# Design review: a minibinder for a transthyretin/hydroxyisourate hydrolase domain-containing protein

The target was a transthyretin/hydroxyisourate hydrolase domain-containing protein from Streptosporangiaceae.

Target sequence: MGIAIQALDGVYGRPAAGVRTRVERMKADRWGDGLQGETDRNGGVLTWRAVEFDAGLYRIVLETDSYFAGLGHYAAYPEVTVVFRIQRPSDTYSLQITLSPYSHSASFSSVE

Starting binder sequence: SEKENLKKLAKSLLSLIQSDEVSKKRVRKAARKYFPGYSEWILKSIEQFANLAAEAKKTSPRKYKRYVKFLEELISQ

Computed backbone of the complex, before any changes:
Amino acid sequence: MGIAIQALDGVYGRPAAGVRTRVERMKADRWGDGLQGETDRNGGVLTWRAVEFDAGLYRIVLETDSYFAGLGHYAAYPEVTVVFRIQRPSDTYSLQITLSPYSHSASFSSVE
Amino acid sequence: SEKENLKKLAKSLLSLIQSDEVSKKRVRKAARKYFPGYSEWILKSIEQFANLAAEAKKTSPRKYKRYVKFLEELISQ
């Protein structure tokens, strides 16, 4: 159960700490109210690991503009969004995302 | 230390949840006591967690046990 996010800073090769983020579920053709967070020193949001997310369509949004501006970098992406499905609420879900000013990469996995 | 303060916060949250005393004011007071520099984004995430646990206590014994176990694991680290 839960979502284990790990945000990595692709400029410095370390966890991206202090990234404002949210996870939202699609409801009635719009993104509903979600859970807010900020990445910790390990690049994760600890409380999201405890939550069992219902089956559905989700997005995670990372506010990368404020993160890179705080480091003195211009970011081409004001935010980064990853859309994914949860099929089995009891599975453990992982999102690893590497953030750079002009690129990003994400991988999403689940384990029963 | 930061680890010890996380344990103390986890203990405070567990106590509020178990005694049916979860509120925005109480959760934020506990978080600020041990982490006075927490941003509004972190405070909101903790508040949302506490609210989910309080709701699960009423509606889903299975989810409630998982929330309690999560806090107990933080306390025991």
């Amino acid at each position: 159960m839960g979502i284990a996010i790990q945000a990595l800073d692709g400029v410095y090769g370390r966890p991206a700490a202090g990234v404002r983020t949210r996870v939202e579920r699609m409801k009635a053709d719009r993104w509903g109210d979600g859970l807010q967070g900020e990445t910790d020193r390990n690049g994760g949001v600890l409380t999201w690991r405890a939550v069992e997310f219902d089956a559905g369509l989700y997005r995670i949004v990372l506010e990368t503009d404020s993160y890179f501006a705080g480091l003195g970098h211009y970011a081409a992406y004001p935010e980064v969004t990853v859309v994914f499905r949860i099929q089995r609420p009891s599975d453990t879900y992982s999102l690893q995302i590497t953030l750079s000013p002009y690129s990003h990469s994400a991988s999403f996995s689940s384990v029963e | 230390s930061e680890k010890e303060n996380l344990k103390k916060l986890a203990k405070s949250l567990l106590s509020l949840i178990q005694s049916d005393e979860v509120s925005k004011k109480r959760v934020r007071k506990a978080a600020r006591k041990y982490f006075p520099g927490y941003s509004e984004w972190i405070l909101k995430s903790i508040e949302q967690f506490a609210n989910l646990a309080a709701e699960a206590k009423k509606t889903s014994p299975r989810k409630y046990k998982r929330y309690v176990k999560f806090l107990e694991e933080l306390i025991s680290q």

Every structure described here, and every gain, loss or lack of change in binding, was computed rather than measured.

## 1. Arg62 to Met

For binding to the target, mutating the binder's Arg62 to Met was predicted to be harmful. From helix 4, the arginine had formed a salt bridge with Glu52 in a target loop. Methionine, long but uncharged, found no lasting partner, which suggested that the charge pairing mattered. The starting design remained the running best.

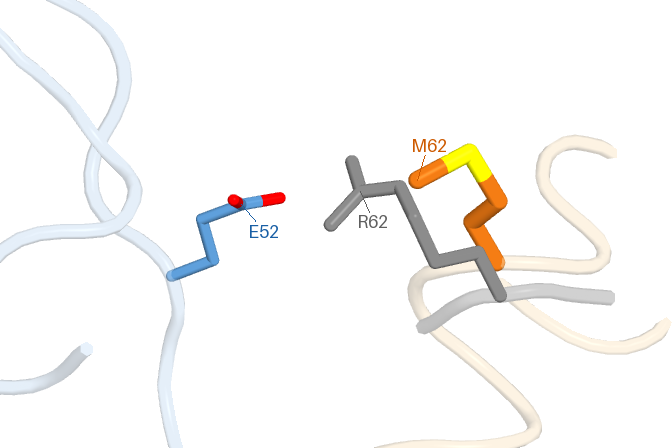
Arg62 to Met near target Glu52, with the old side chain in gray, the new one in orange and the target residue in blue. Only one of the repeated predictions is pictured each time, with dashes for its possible hydrogen bonds; the description keeps to bonds found in a majority of the models.

## 2. Leu74 to Phe

With Leu74 changed to Phe in helix 4, the binder's predicted affinity stayed about where it was. Leucine had rested against target Leu46, while the larger ring made no consistent contact. Binder Phe70 also left Leu46, and binder Arg66 lost its salt bridge to target Glu52. These contacts appeared dispensable, and the mutation was not kept.

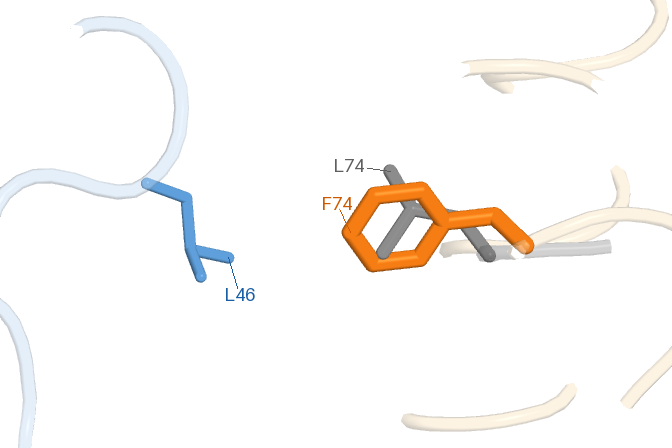
Leu74 to Phe, shown with target Leu46.

## 3. Arg66 to Thr

When Arg66 to Thr was introduced in binder helix 4, the computed verdict was essentially no change. Threonine still met target Met1 but gave up the salt bridge to target Glu52. Elsewhere, binder Glu2 reached target Arg41, and binder Leu52 parted from target Leu35. Arg66 thus seemed a less important partner for Glu52 than Arg62. The running best was unchanged.

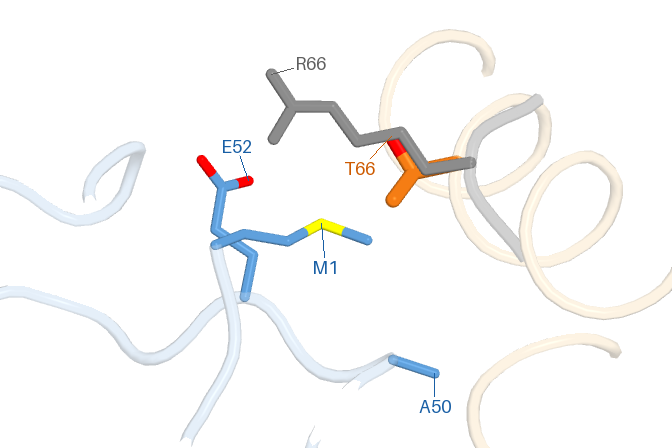
Arg66 to Thr, shown with target Met1, Ala50 and Glu52.

## 4. Trp41 to Ala

Per the model, binding after Trp41 to Ala moved upward relative to the running best. The tryptophan, in binder helix 3, had lain against Arg20 on a target strand. Alanine only grazed target Arg20, Gln36, Gly37 and Glu38, while binder Leu52 and Tyr67 lost contact with target Leu35 and Val51, respectively.

Lost contacts did not explain the gain, though the bulky indole may have hindered the helix from settling against the strands. This candidate became the running best.

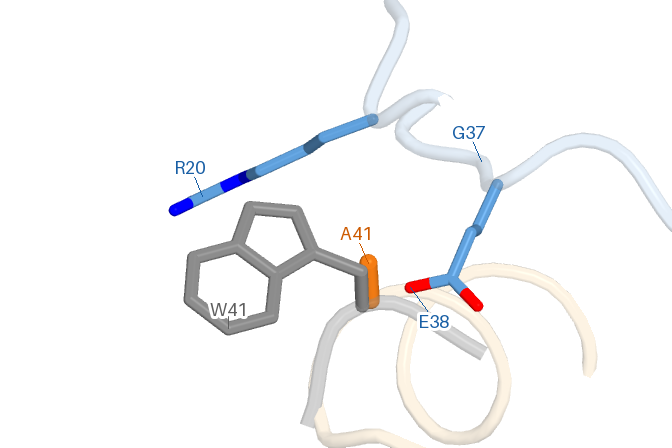
Trp41 to Ala, shown with target Arg20, Gly37 and Glu38.

## 5. Ser45 to Asn

Where Ser45 was changed to Asn in helix 3, the binder's predicted affinity climbed. Serine had only skimmed target Gln36, Gly37 and Thr47. Asparagine hydrogen-bonded to the Gln36 backbone and to Thr47, and fitted against Gly37 and Thr47. Its longer side chain, with an amide that can both donate and accept hydrogen bonds, probably suited the gap between the target's strand and helix.

Binder Phe70 also gained contact with Thr47, although binder Leu6 and Leu74 left target Leu46, and binder Phe49 left target Ala50. Asn45 was carried forward with Ala41.

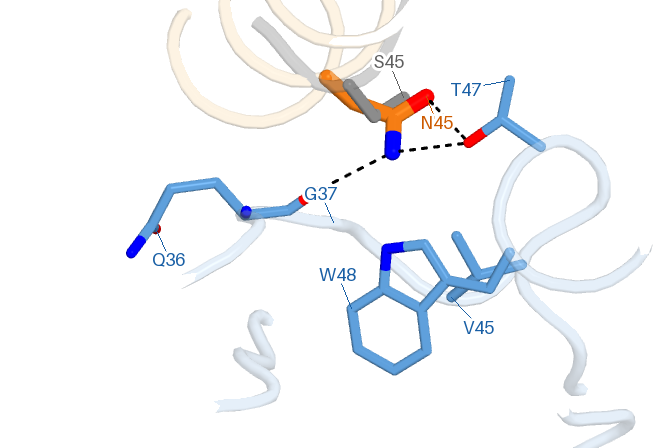
Ser45 to Asn, shown with target Gln36, Gly37, Val45, Thr47 and Trp48.

## 6. Ile42 to Ala

Owing to Ile42 to Ala in binder helix 3, the modelled complex strengthened. Isoleucine had pressed against target Glu38, which alanine hardly reached, and binder Glu2 gained contact with target Arg41. Removing a branched hydrocarbon from beside a carboxylate may have eased crowding or left the charge better hydrated. Ala42 joined Ala41 and Asn45 in the running best.

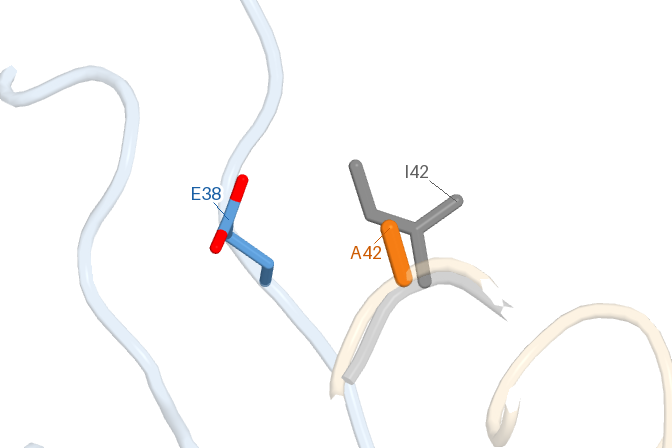
Ile42 to Ala, shown with target Glu38.

## 7. Ala41 to Ser

For predicted binding, Ala41 to Ser in binder helix 3 was inconsequential. In the running best, alanine now sat against target Arg20, and serine did the same. Its hydroxyl added no hydrogen bond to the target, so one small side chain appeared to serve as well as the other. Ala41 was retained.

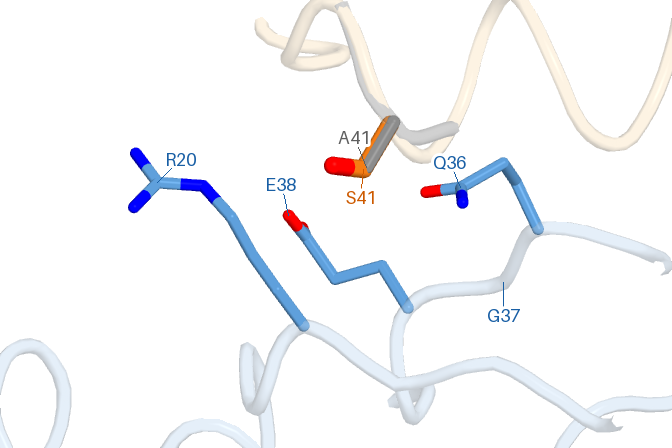
Ala41 to Ser, shown with target Arg20, Gln36, Gly37 and Glu38.

## 8. Ser39 to Pro

With Ser39 changed to Pro, the binder's computed affinity fell. From the loop before helix 3, serine had hydrogen-bonded to target Glu38. Proline still touched that residue, but it has neither a hydroxyl nor a backbone NH to donate. The missing bond was the likely cause, though a stiffer loop or the lost contact between binder Glu2 and target Arg41 could have contributed. Ser39 stayed.

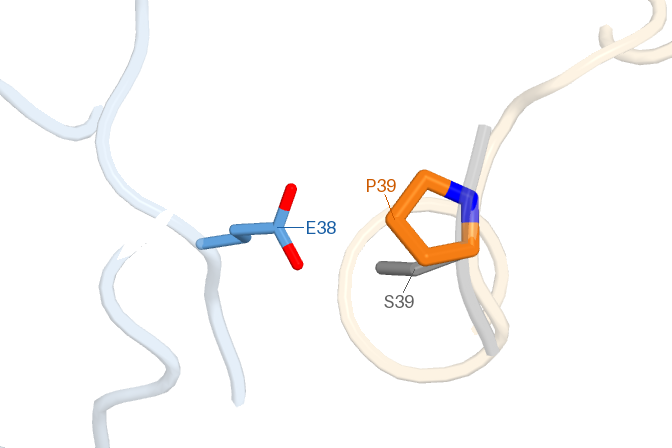
Ser39 to Pro, shown with target Glu38.

## 9. Glu2 to Ile

When Glu2 to Ile was introduced in binder helix 1, the prediction was no appreciable change in binding. Glutamate had both leaned on Arg41 in a target loop and formed a salt bridge with it. Isoleucine kept the contact without the charge, suggesting that this bridge added little. The mutation was not adopted.

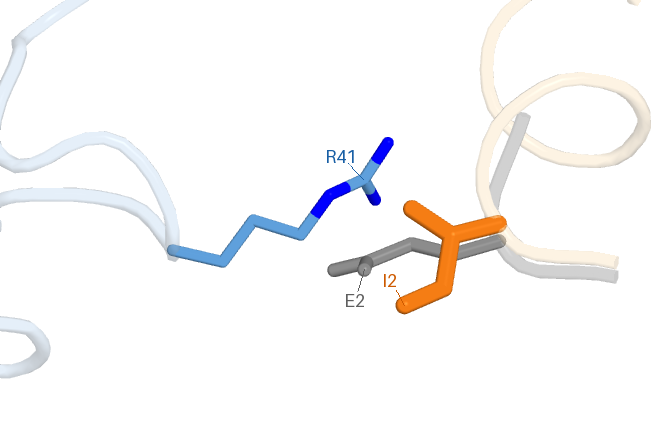
Glu2 to Ile, shown with target Arg41.

## 10. Gln48 to Leu

Modelled binding after Gln48 to Leu moved sharply downward from the running best. This glutamine in binder helix 3 had hydrogen-bonded to the backbone of target Gly34 and Gln36 while lying against Leu35 and Gln36. The candidate could not be placed reliably on the target, so its contacts were unknown. Leucine's side chain cannot form hydrogen bonds, and the mutation probably removed a main anchor. Gln48 was kept.

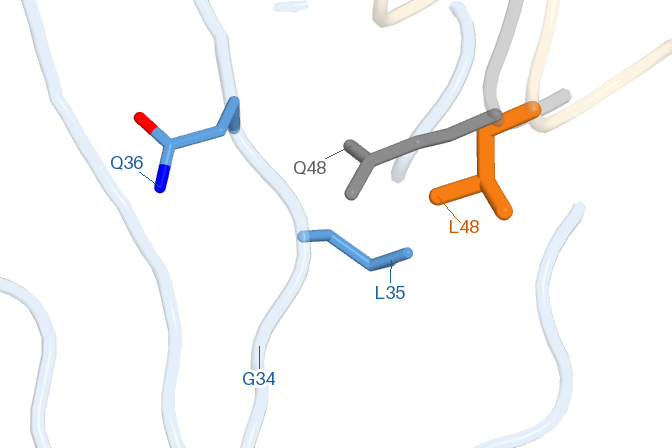
Gln48 to Leu, shown with target Gly34, Leu35 and Gln36.

## 11. Ala31 to Gly

Where Ala31 was changed to Gly in helix 2, the binder's predicted affinity was preserved. Neither residue had a sustained contact with the target. Glycine tends to destabilize helices, but no such cost was evident in the outcome. The running best kept its alanine.

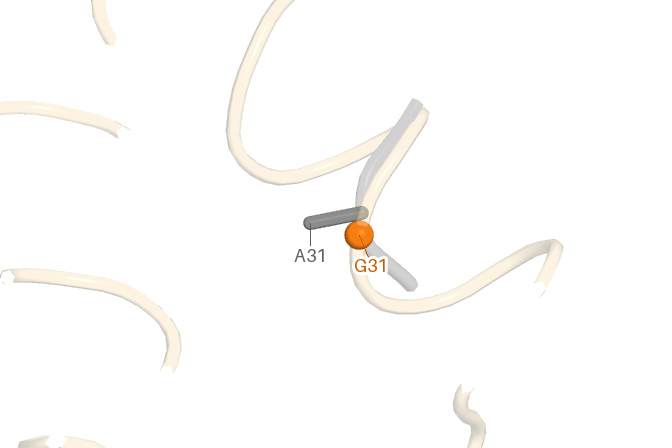
Ala31 to Gly, with no target residue near enough to be drawn.

## 12. Glu2 to Ala

After Glu2 to Ala in binder helix 1, the modelled complex held together about as before. Alanine lost the salt bridge to target Arg41 and only brushed that residue, while binder Leu6 regained contact with target Leu46. Neither charge nor length seemed necessary at this position. The mutation was not carried forward.

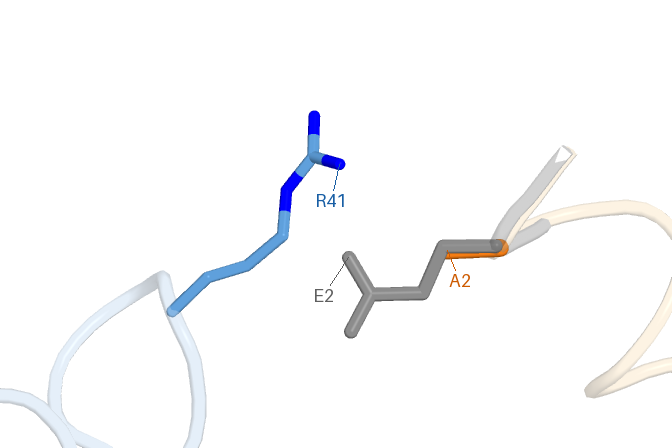
Glu2 to Ala, shown with target Arg41.

## 13. Ala41 to Val

For binding to the target, Ala41 to Val in binder helix 3 was predicted to make little difference. Valine kept the contact with target Arg20 and also reached target Gly37, and binder Tyr67 regained target Val51. The site apparently had room for a small branched side chain but did not reward the extra contact. Ala41 stayed.

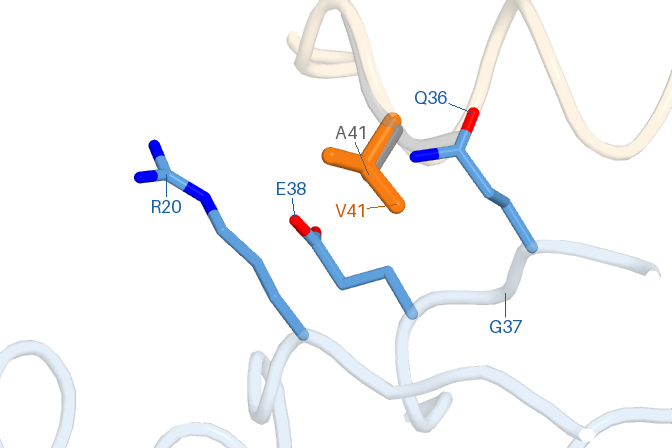
Ala41 to Val, shown with target Arg20, Gln36, Gly37 and Glu38.

## 14. Asn45 to Ser

With Asn45 returned to Ser in helix 3, the binder's expected affinity dropped. Serine hydrogen-bonded to target Thr47 but lost the bond to the target's Gln36 backbone and the close fit against Gly37 and Thr47. Binder Phe70 also left Thr47.

Binder Leu6 and Leu74 returned to target Leu46, and binder Phe49 to target Ala50, without making up the difference. This supported the inference that reaching the strand backbone mattered, and Asn45 was retained.

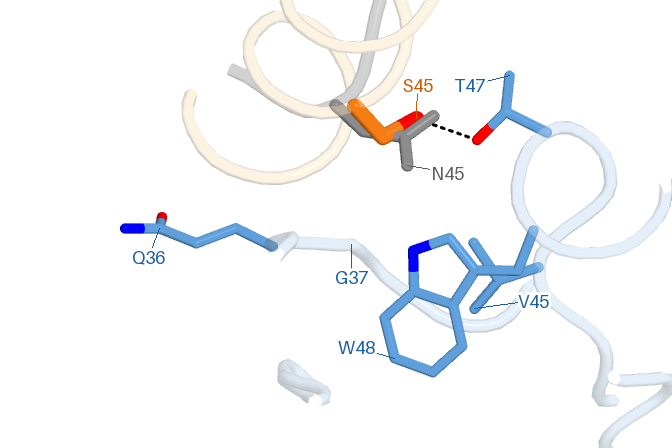
Asn45 to Ser, shown with target Gln36, Gly37, Val45, Thr47 and Trp48.

## 15. Glu2 to Gln

When Glu2 to Gln was introduced in binder helix 1, the computed verdict was no real change. The neutral amide lay against target Arg41 as glutamate had, without the salt bridge. Because the side chains are so similar in shape, this was a particularly clear sign that the charge was optional. The running best kept Glu2.

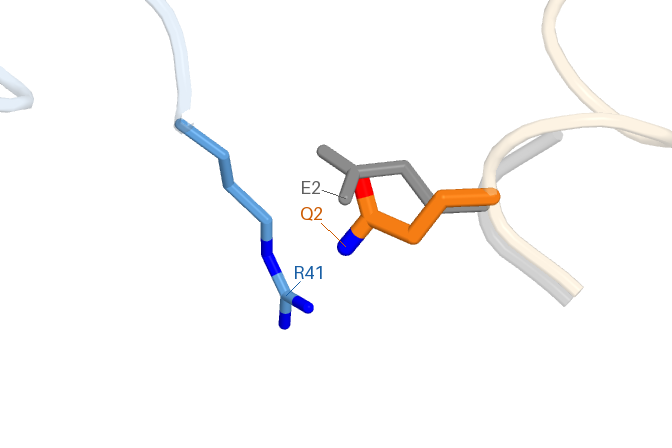
Glu2 to Gln, shown with target Arg41.

## 16. Phe70 to Trp

Per the model, binding after Phe70 to Trp in binder helix 4 moved neither up nor down. Both aromatic side chains covered Leu46, Thr47 and Ala50 on the target's helix, and binder Leu6 gained contact with Leu46. The patch seemed to accept a larger ring without benefiting from it. Phe70 remained.

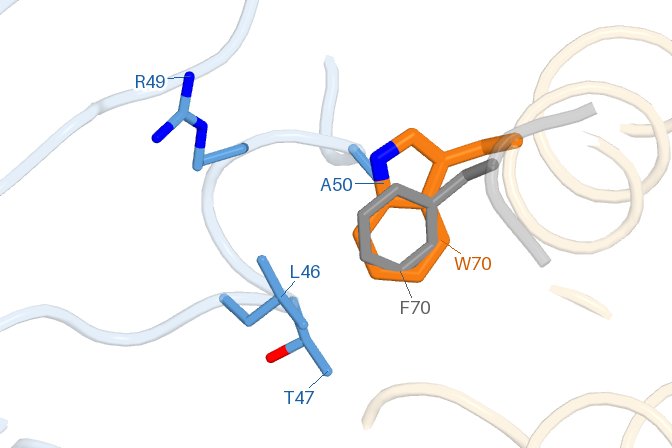
Phe70 to Trp, shown with target Leu46, Thr47, Arg49 and Ala50.

## 17. Leu52 to Phe

Where Leu52 was changed to Phe in helix 3, the binder's predicted affinity slipped. Leucine had been in only glancing contact with target Leu35 and Val51. Phenylalanine engaged both, and binder Leu6 picked up target Leu46. These gains did not explain the decline, although the rigid ring may have strained the fit nearby. Leu52 was kept.

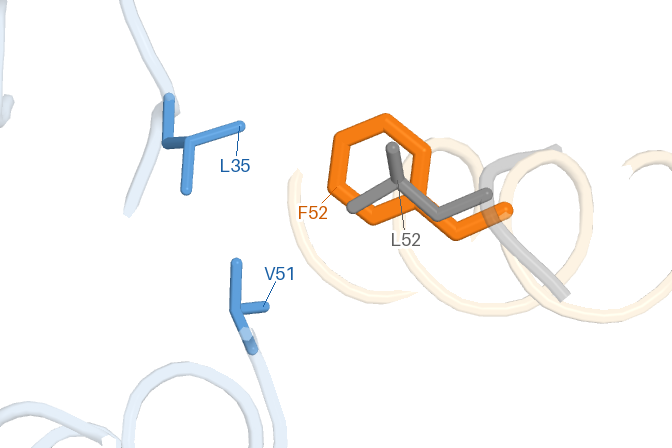
Leu52 to Phe, shown with target Leu35 and Val51.

## 18. Phe49 to Asn

Owing to Phe49 to Asn in binder helix 3, the modelled complex weakened greatly. The ring had rested on target Thr47, and with asparagine no trustworthy binding arrangement emerged. The loss was larger than that contact alone suggested. A smaller, polar residue may have removed hydrophobic support for the interface or for the binder's own fold. The mutation was discarded.

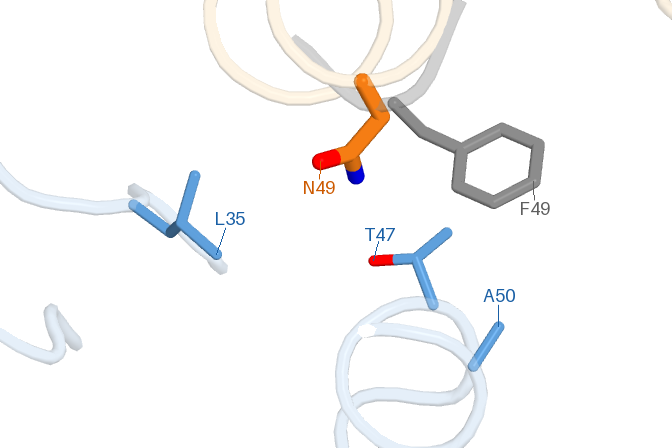
Phe49 to Asn, with the variant laid onto the earlier design's pose beside target Leu35, Thr47 and Ala50.

## The overall best design

Candidate 6 was the overall best, carrying Trp41 to Ala, Ile42 to Ala and Ser45 to Asn, all in binder helix 3. It was predicted to bind far better than the starting design, and its interface was modelled with confidence.

Final binder sequence: SEKENLKKLAKSLLSLIQSDEVSKKRVRKAARKYFPGYSEAALKNIEQFANLAAEAKKTSPRKYKRYVKFLEELISQ

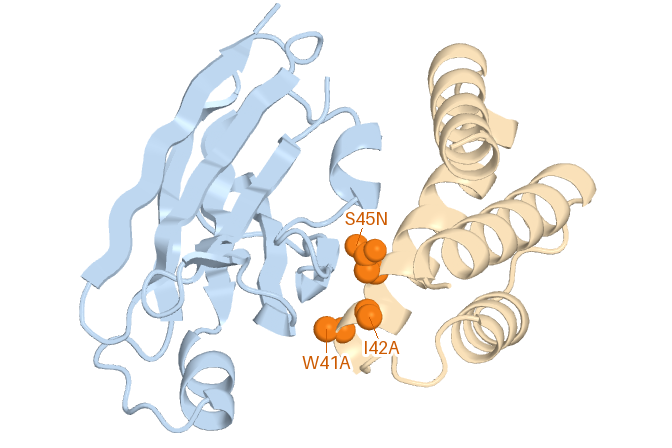
The whole final complex, with the target in pale blue, the binder in pale orange and the side chains that differ from the start as orange spheres.

## What this target wants from a binder

The predictions favored an interface built on binder helix 3, with the amides of Asn45 and Gln48 hydrogen-bonding to the target's backbone around Gln36, and the ring of Phe49 resting on target Thr47. They also favored a hydrogen-bond donor at binder position 39 for target Glu38 and a positive charge at binder position 62 for target Glu52. Small side chains suited binder positions 41 and 42: Ala, Ser and Val fared alike at 41, and Ala beat Ile at 42.

Binder position 70 accepted either Phe or Trp over the target's helix, and the mutations tried at binder positions 2, 31, 66 and 74 made little computed difference.

The predictions argued most strongly against replacing the binder's Gln48 with a hydrocarbon or its Phe49 with a small polar residue. They also disfavored Pro at 39, bulk at 41 and 42, a shortened side chain at 45, Phe at 52 and loss of the charge at 62.